# Side-chain swaps in a minibinder against a Saccharothrix anti-anti-sigma factor

The surface covered by the binder was a patch of helices and adjoining loops on an anti-anti-sigma factor from Saccharothrix. It mixed alanines, leucines, a valine and a cysteine with charged side chains. All structures and effects on binding came from a prediction model's assessment of the interface, and none was measured.

Target sequence: MNGVPEQHSPLSTRCRCEVRQGNARACIAVTGEIDLSNAEELARVVVDALRVHRPQRLRLDLDGVTFLGAAGARALLQGRIEADREGCALEIGSAGTRVEKVLALCGVRADPLPSGVRSGSV

Starting binder, 79 residues: SIKEELAELLLRIIKKIFEKIENGDEDAEDDISLAVSFVYDYLIAKGNPELIREFRYLVKKTKNKKEILEAFIKILREA

Predicted structure:
Amino acid sequence: MNGVPEQHSPLSTRCRCEVRQGNARACIAVTGEIDLSNAEELARVVVDALRVHRPQRLRLDLDGVTFLGAAGARALLQGRIEADREGCALEIGSAGTRVEKVLALCGVRADPLPSGVRSGSV
Amino acid sequence: SIKEELAELLLRIIKKIFEKIENGDEDAEDDISLAVSFVYDYLIAKGNPELIREFRYLVKKTKNKKEILEAFIKILREA
């Protein structure tokens, strides 16, 4: 860039879906910085993909994400909840080192709770 | 509201970190540093520069990062 100050990377998503031997699989590639300003858009993209394609598996590739704040992590958690509701296996694919730490701390990675943990508080 | 949901997420993260500390988990210090950065992100999103300045001063003044997170919890409960 010709000395232009840094710009925020806008949220960009690409969704691909294919069917192999009766199994629908979708992949969403996410690029940009995810904060409060666009986290709801990300959540909507994930939910729309689940509803439109009804995949058995959904992969989120986050290697293009350069920043993931708490709002972005919340949006991904909402996506996991909806995927579970739809019976879809959500998989978090590639992510950078910093983003991986955010995913782990916020509990976004798909490790189900052990059977001895109470999960249904009223 | 989205800001209330973010505050709830932060409280859950901080409680998880404190549980790690009680269990002797050696990587809790890295989690603490990341959680402090999340507090900054939250305060920036909230758009209150006076709170950001106050929190930055607290971080600079306080050597024990666990105490920083405890102070943030108190701020959240009063806001």

On the binder's first helix, Glu5, Leu6 and Leu9 met the target around Ala70, Ala71 and Arg74, while Ile13 reached target Leu105 and Cys106. On its second helix, Asp31, Leu34 and Phe38 covered the target from Lys101 to Cys106, and Ala45 touched target Leu36. Every swap was in the binder, and each mutant was built from and compared with the current lead, initially the starting design.

## 1. p.Glu5Ala and p.Leu9Asn

Together, these swaps were predicted to diminish binding sharply. Binder Glu5 had formed a salt bridge with target Arg74, and Leu9 had rested against target Ala70 and Arg74. The mutant could not be placed reliably. Losing the charge, the nonpolar contact or both may have been responsible.

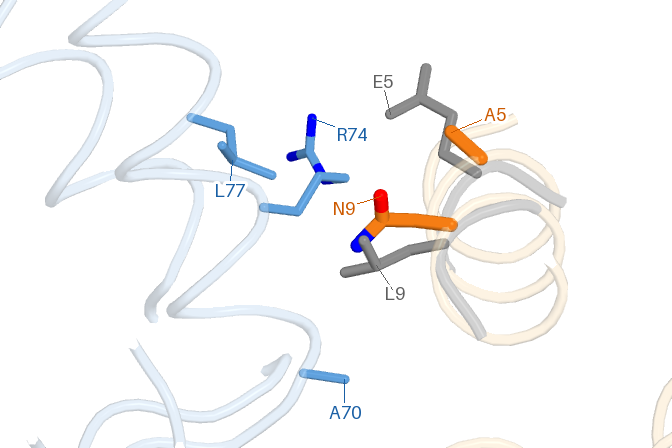
The p.Glu5Ala and p.Leu9Asn mutant overlaid on the earlier pose near target Ala70, Arg74 and Leu77, with old side chains gray, new ones orange and target residues blue. Each close-up shows one of several predicted models, with close polar atoms joined by dashes; only those that persist from model to model count as bonds in the text.

## 2. p.Leu6Tyr and p.Leu9Gln

This pair was predicted to diminish binding. The binder's two leucines had covered target Ala70, Ala71 and Arg74, and no dependable pose emerged without them. A bulky ring and a polar amide may have been poor substitutes on that stretch, though their effects could not be separated.

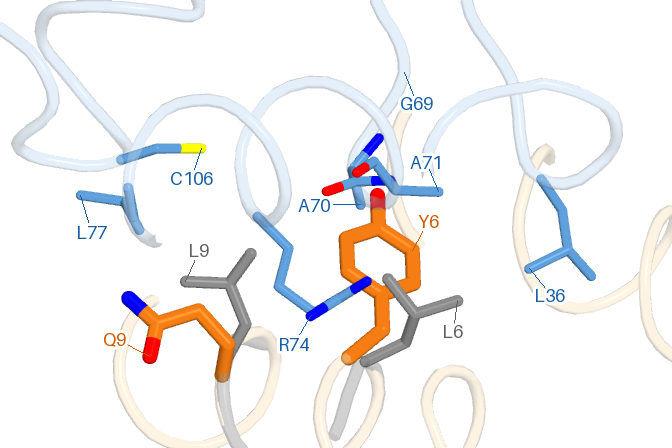
The p.Leu6Tyr and p.Leu9Gln mutant overlaid on the earlier pose near target Ala70, Ala71 and Arg74.

## 3. p.Leu9Phe and p.Ile13Arg

The model predicted that these swaps would greatly diminish binding. Binder Leu9 had lain against target Ala70 and Arg74, and Ile13 against target Leu105 and Cys106. The mutant's position was uncertain, so crowding by the ring or a charge on a nonpolar patch remained only possible explanations.

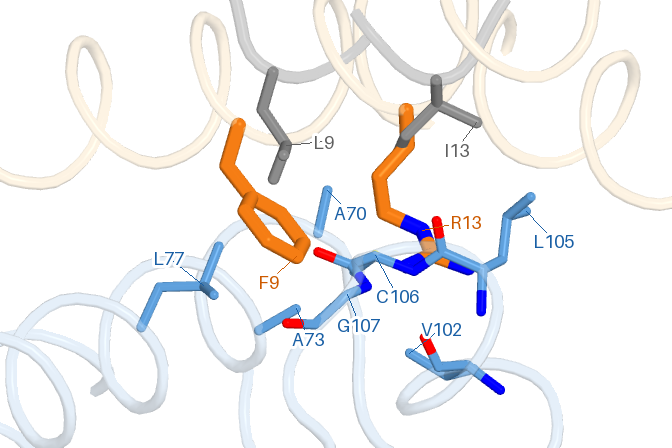
The p.Leu9Phe and p.Ile13Arg mutant overlaid on the earlier pose near target Ala70, Leu105 and Cys106.

## 4. p.Ile2Pro and p.Asp41Glu

This combination was predicted to boost binding strongly, and it became the current lead. Binder Ile2 had only grazed target Glu40, whereas Pro2 settled against it. Binder Asp41 had scarcely reached target Gly69, but Glu41 rested on it and hydrogen-bonded to the backbone of target Leu36, Ala70 and Ala71.

Target Ala70 and Ala71 begin a helix, where free backbone NH groups suit a carboxylate, and glutamate's extra methylene plausibly supplied the reach. Proline is also well tolerated at the start of a helix, and neither swap was tested alone.

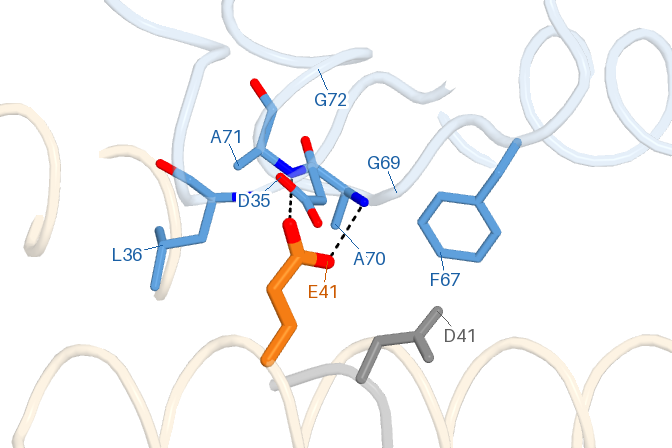
The p.Asp41Glu swap beside target Leu36, Gly69, Ala70 and Ala71.

## 5. p.Asp30Glu and p.Glu41Leu

Binding was predicted to diminish with these swaps. Binder residue 30 traded a salt bridge with target Lys101 for one with Arg98. Binder Leu41 touched target Ala70, Ala71 and Arg74, but its side chain could not make glutamate's hydrogen bonds, a plausible cost. The binder also shifted, drawing its Glu5 from target Arg74 to Arg85.

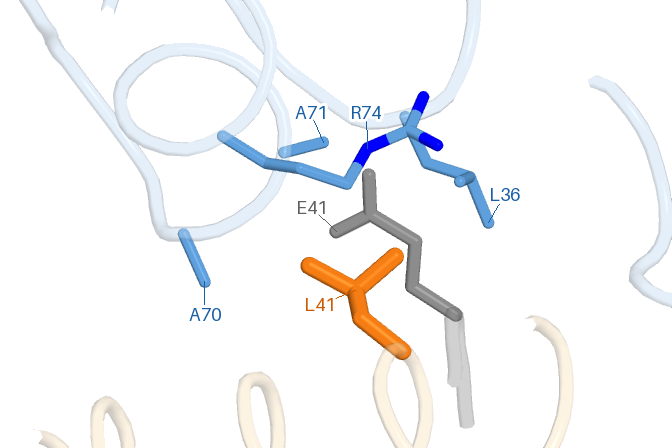
The p.Glu41Leu swap near target Leu36, Ala70, Ala71 and Arg74, with the old binder overlaid on the new pose.

## 6. p.Leu6Ile and p.Ile44Gln

The prediction for this mutant was diminished binding. Binder Ile6 leaned on target Arg74 instead of Ala70 and Ala71, and binder Glu41 lost contact with target Gly69. Binder residue 44 had no consistent partner before or after. Isoleucine's branching near the backbone may have fitted the alanines less well, although an indirect effect of Gln44 was possible.

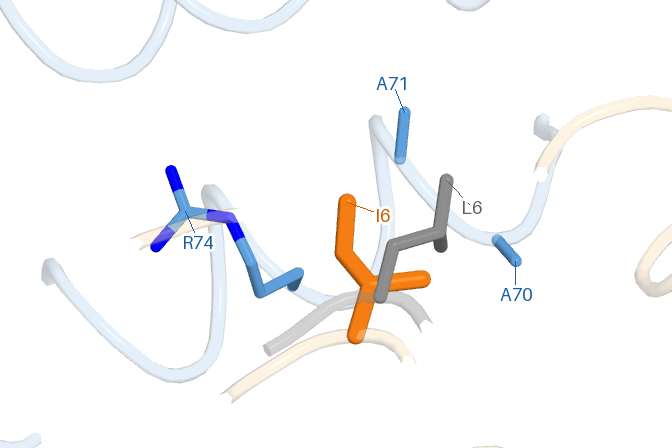
The p.Leu6Ile swap beside target Ala70, Ala71 and Arg74.

## 7. p.Glu41Asn and p.Ala45Tyr

These swaps were predicted to diminish binding severely. The shorter, neutral Asn41 of the binder merely brushed target Leu36, and the backbone hydrogen bonds disappeared. Binder Tyr45 touched that leucine as alanine had. Binder Asp27 and Asp31 gained salt bridges to target Lys101, apparently too little compensation, while binder Phe38 left target Cys106.

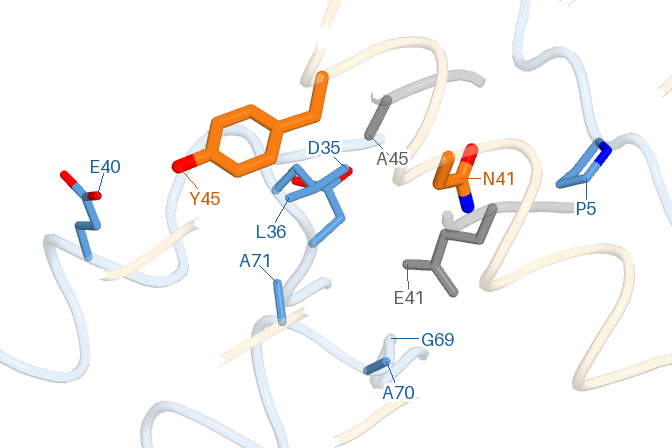
The p.Glu41Asn and p.Ala45Tyr swaps near target Leu36, Gly69, Ala70 and Ala71.

## 8. p.Leu6Phe

On its own, this swap was predicted to diminish binding greatly. Binder Phe6 kept target Ala70 but exchanged Ala71 for Arg74, and binder Glu41 lost its hydrogen bond to target Leu36. Since both side chains are hydrophobic, the result suggested that shape mattered beside the alanines.

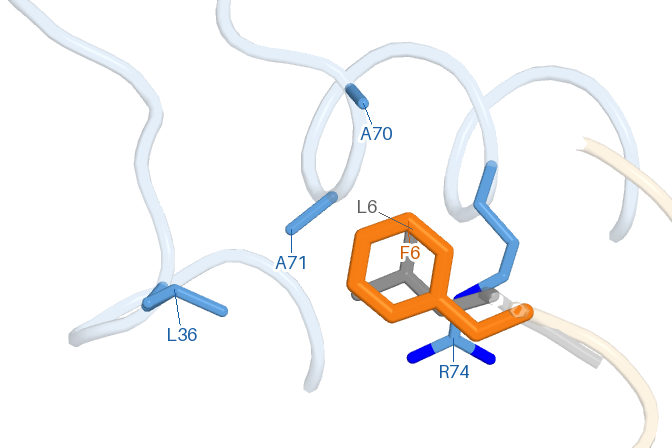
The p.Leu6Phe swap beside target Leu36, Ala70, Ala71 and Arg74.

## 9. p.Leu6Tyr and p.Asp31His

Predicted binding diminished steeply for this pair. Binder Leu6 had sat on target Ala70 and Ala71, and Asp31 on target Leu105, but the mutant had no trustworthy placement. The result agreed with a poor fit for rings at position 6, without revealing the histidine's share.

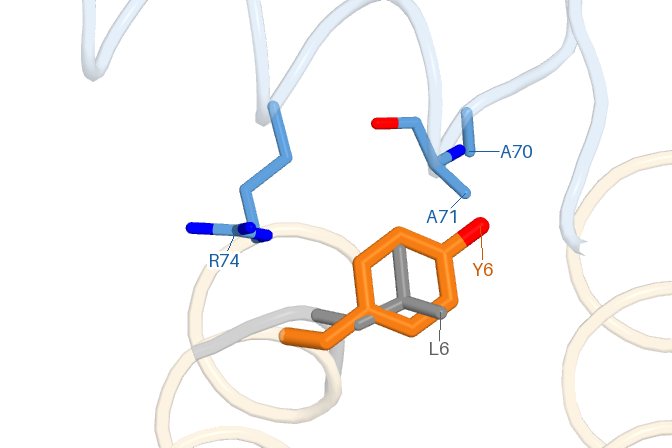
The p.Leu6Tyr swap overlaid on the earlier pose near target Ala70, Ala71 and Arg74.

## 10. p.Leu10Gln and p.Phe38Leu

The two swaps were predicted to diminish binding by a wide margin. Binder Phe38 had spanned target Gly69, Ala70, Val102 and Cys106, whereas Leu38 retained only Ala70. Binder residue 10 remained peripheral, skimming target Arg74 instead of Ala70, and the pose moved. Leucine may have been too small to bridge the target's helices, though Gln10 could also have unsettled the binder's own packing.

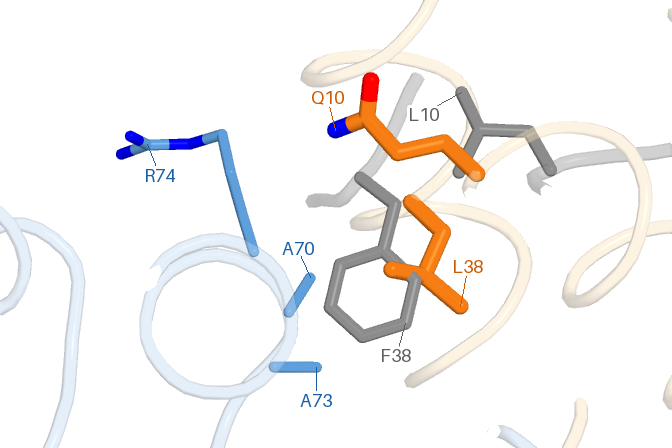
The p.Leu10Gln and p.Phe38Leu swaps near target Ala70, Ala73 and Arg74, with the old binder overlaid on the new pose.

## 11. p.Asp31Asn and p.Glu41Asp

Here the model predicted heavily diminished binding. Binder Asp41 formed a salt bridge with target Arg74 in place of the backbone hydrogen bonds, and binder Asn31 hardly met target Leu105. In the shifted pose, binder Leu9 lost target Arg74 and Leu77. Charge without reach seemed insufficient at position 41, although Asn31 may have contributed.

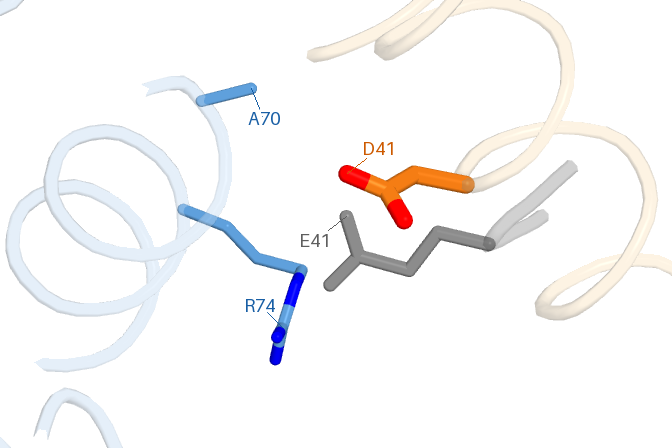
The p.Glu41Asp swap near target Ala70 and Arg74, with the old binder overlaid on the new pose.

## 12. p.Leu6Glu

This swap was predicted to diminish binding drastically. Binder Glu6 gave up target Ala70 and Ala71 and made only glancing contact with Arg74, forming no salt bridge. A carboxylate was probably poor cover for the alanine methyl groups, even with a positive charge nearby.

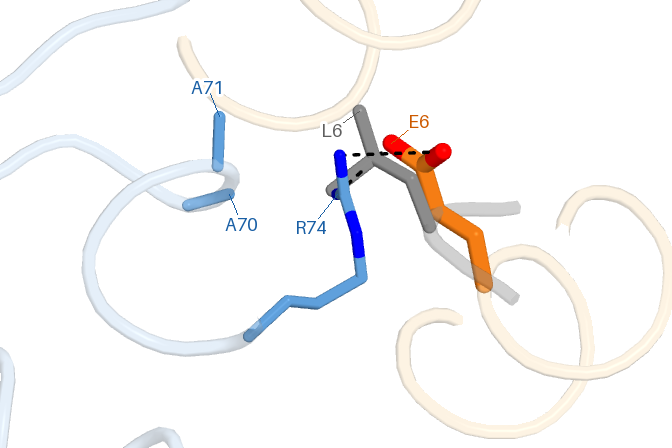
The p.Leu6Glu swap beside target Ala70, Ala71 and Arg74.

## 13. p.Ile13Asn

Asparagine here was predicted to diminish binding profoundly. Binder Asn13 touched target Cys106 and hydrogen-bonded to its backbone, but abandoned Leu105. The binder shifted, pulling its Leu6 off target Ala70 and Ala71 and breaking its Glu5 salt bridge to target Arg74. The new hydrogen bond apparently could not replace the nonpolar fit.

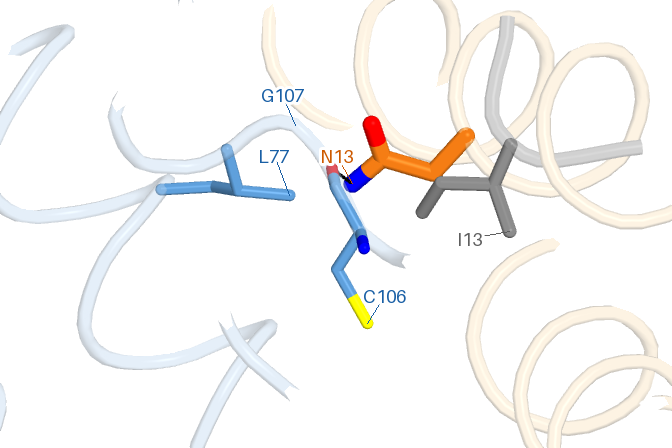
The p.Ile13Asn swap near target Leu77, Cys106 and Gly107, with the old binder overlaid on the new pose.

## 14. p.Leu6Lys and p.Asp31Glu

This mutant was predicted to show diminished binding. Binder Lys6 left the target's alanines for a salt bridge with target Glu40, but lay against the similarly charged Arg74. Binder Glu31 kept its contact with target Leu105. The pose shifted and binder Ile13 lost target Leu105 and Cys106, so the salt bridge may have come at the expense of hydrophobic contact.

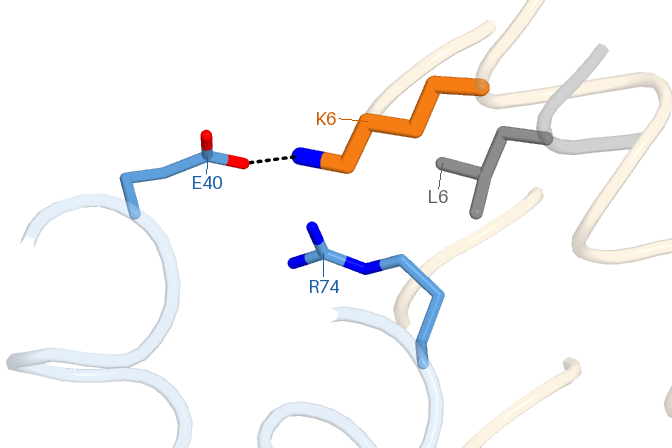
The p.Leu6Lys swap near target Glu40 and Arg74, with the old binder overlaid on the new pose.

## 15. p.Leu34Tyr and p.Phe38Leu

Jointly, these swaps were predicted to diminish binding sharply. Binder Leu34 had covered target Lys101, Val102 and Leu105, next to Phe38 on target Val102 and Cys106. The model could not settle on a pose for the mutant. Enlarging one side chain while shrinking its neighbor may have spoiled their shared fit.

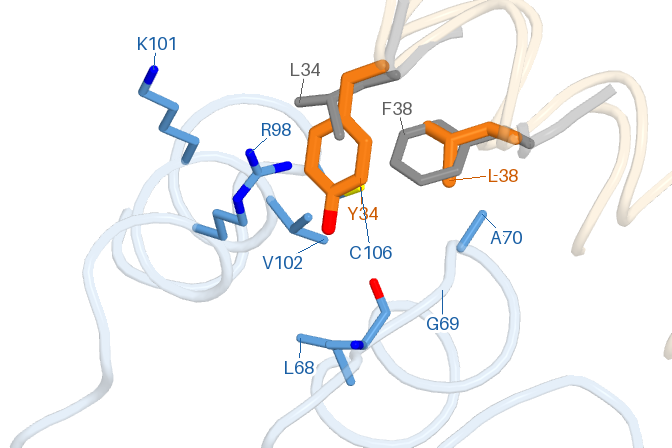
The p.Leu34Tyr and p.Phe38Leu mutant overlaid on the earlier pose near target Lys101, Val102 and Cys106.

## 16. p.Ile13Val

Valine was predicted to boost binding, and this mutant became the current lead. Binder Val13 kept isoleucine's contacts with target Leu105 and Cys106. Binder Glu5 gained contact with target Arg74, and binder Leu9 with target Ala73. Meanwhile, binder Phe38 lost target Gly69, and binder Glu41 lost its hydrogen bond to target Leu36.

A slightly smaller side chain that stayed nonpolar may have let the first helix seat better, but these mixed changes did not clearly explain the gain.

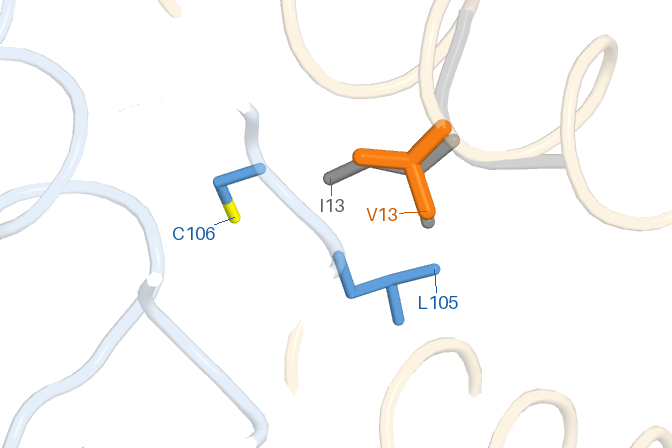
The p.Ile13Val swap beside target Leu105 and Cys106.

## 17. p.Arg12Phe and p.Leu34Ile

This pair was predicted to leave binding essentially unchanged, and it was not carried forward. Binder Arg12 had only skimmed target Leu77, whereas Phe12 reached target Cys106, Pro114 and Val117. Binder Ile34 added target Arg98 and Val102 to Lys101 and Leu105. However, binder Pro2 lost target Glu40 and binder Leu9 lost target Ala73, so gains and losses may have cancelled.

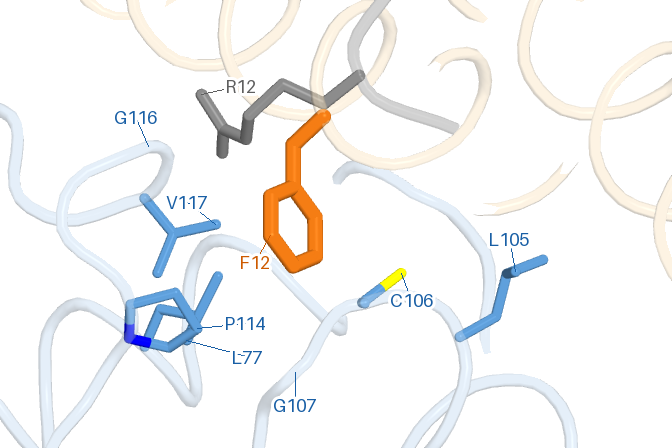
The p.Arg12Phe swap near target Leu77, Cys106, Pro114 and Val117.

## The final design and what the target wants

The best design was mutant 16, carrying p.Ile2Pro, p.Ile13Val and p.Asp41Glu. It was predicted to bind far better than the starting design, with a confidently modelled interface.

Final sequence: SPKEELAELLLRVIKKIFEKIENGDEDAEDDISLAVSFVYEYLIAKGNPELIREFRYLVKKTKNKKEILEAFIKILREA

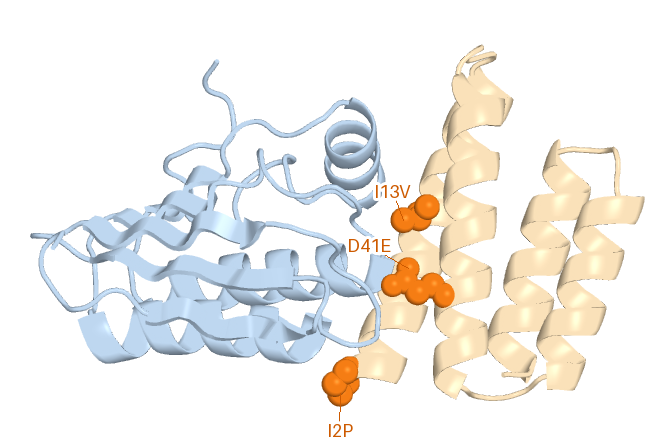
The final complex, with the target pale blue, the binder pale orange and the side chains from p.Ile2Pro, p.Ile13Val and p.Asp41Glu as orange spheres.

The predictions favored closely fitted nonpolar side chains at the center of the interface. Binder position 6 did best with leucine over target Ala70 and Ala71, and position 13 with valine against target Leu105 and Cys106. Binder Leu9 lay along target Ala73, Arg74 and Leu77, and binder Phe38 bridged target Ala70, Val102 and Cys106. Both were worth keeping, though they were only replaced in paired swaps. Binder position 34 accepted leucine or, alongside Phe12, isoleucine.

Among polar residues, the predictions favored glutamate at binder position 41, long enough to reach the backbone of target Ala70 and Ala71, and introduced together with Pro2. At the rim, binder Glu5 and Asp30 paired with target Arg74 and Lys101, while binder Lys16 hydrogen-bonded to the backbone of target Ala104 and Leu105.

The modelled results argued against rings or charges at binder position 6, polar residues at 9 and 13, a smaller side chain at 38, and shorter or nonpolar ones at 41. New salt bridges were no reason to prefer a mutant that gave up these central contacts.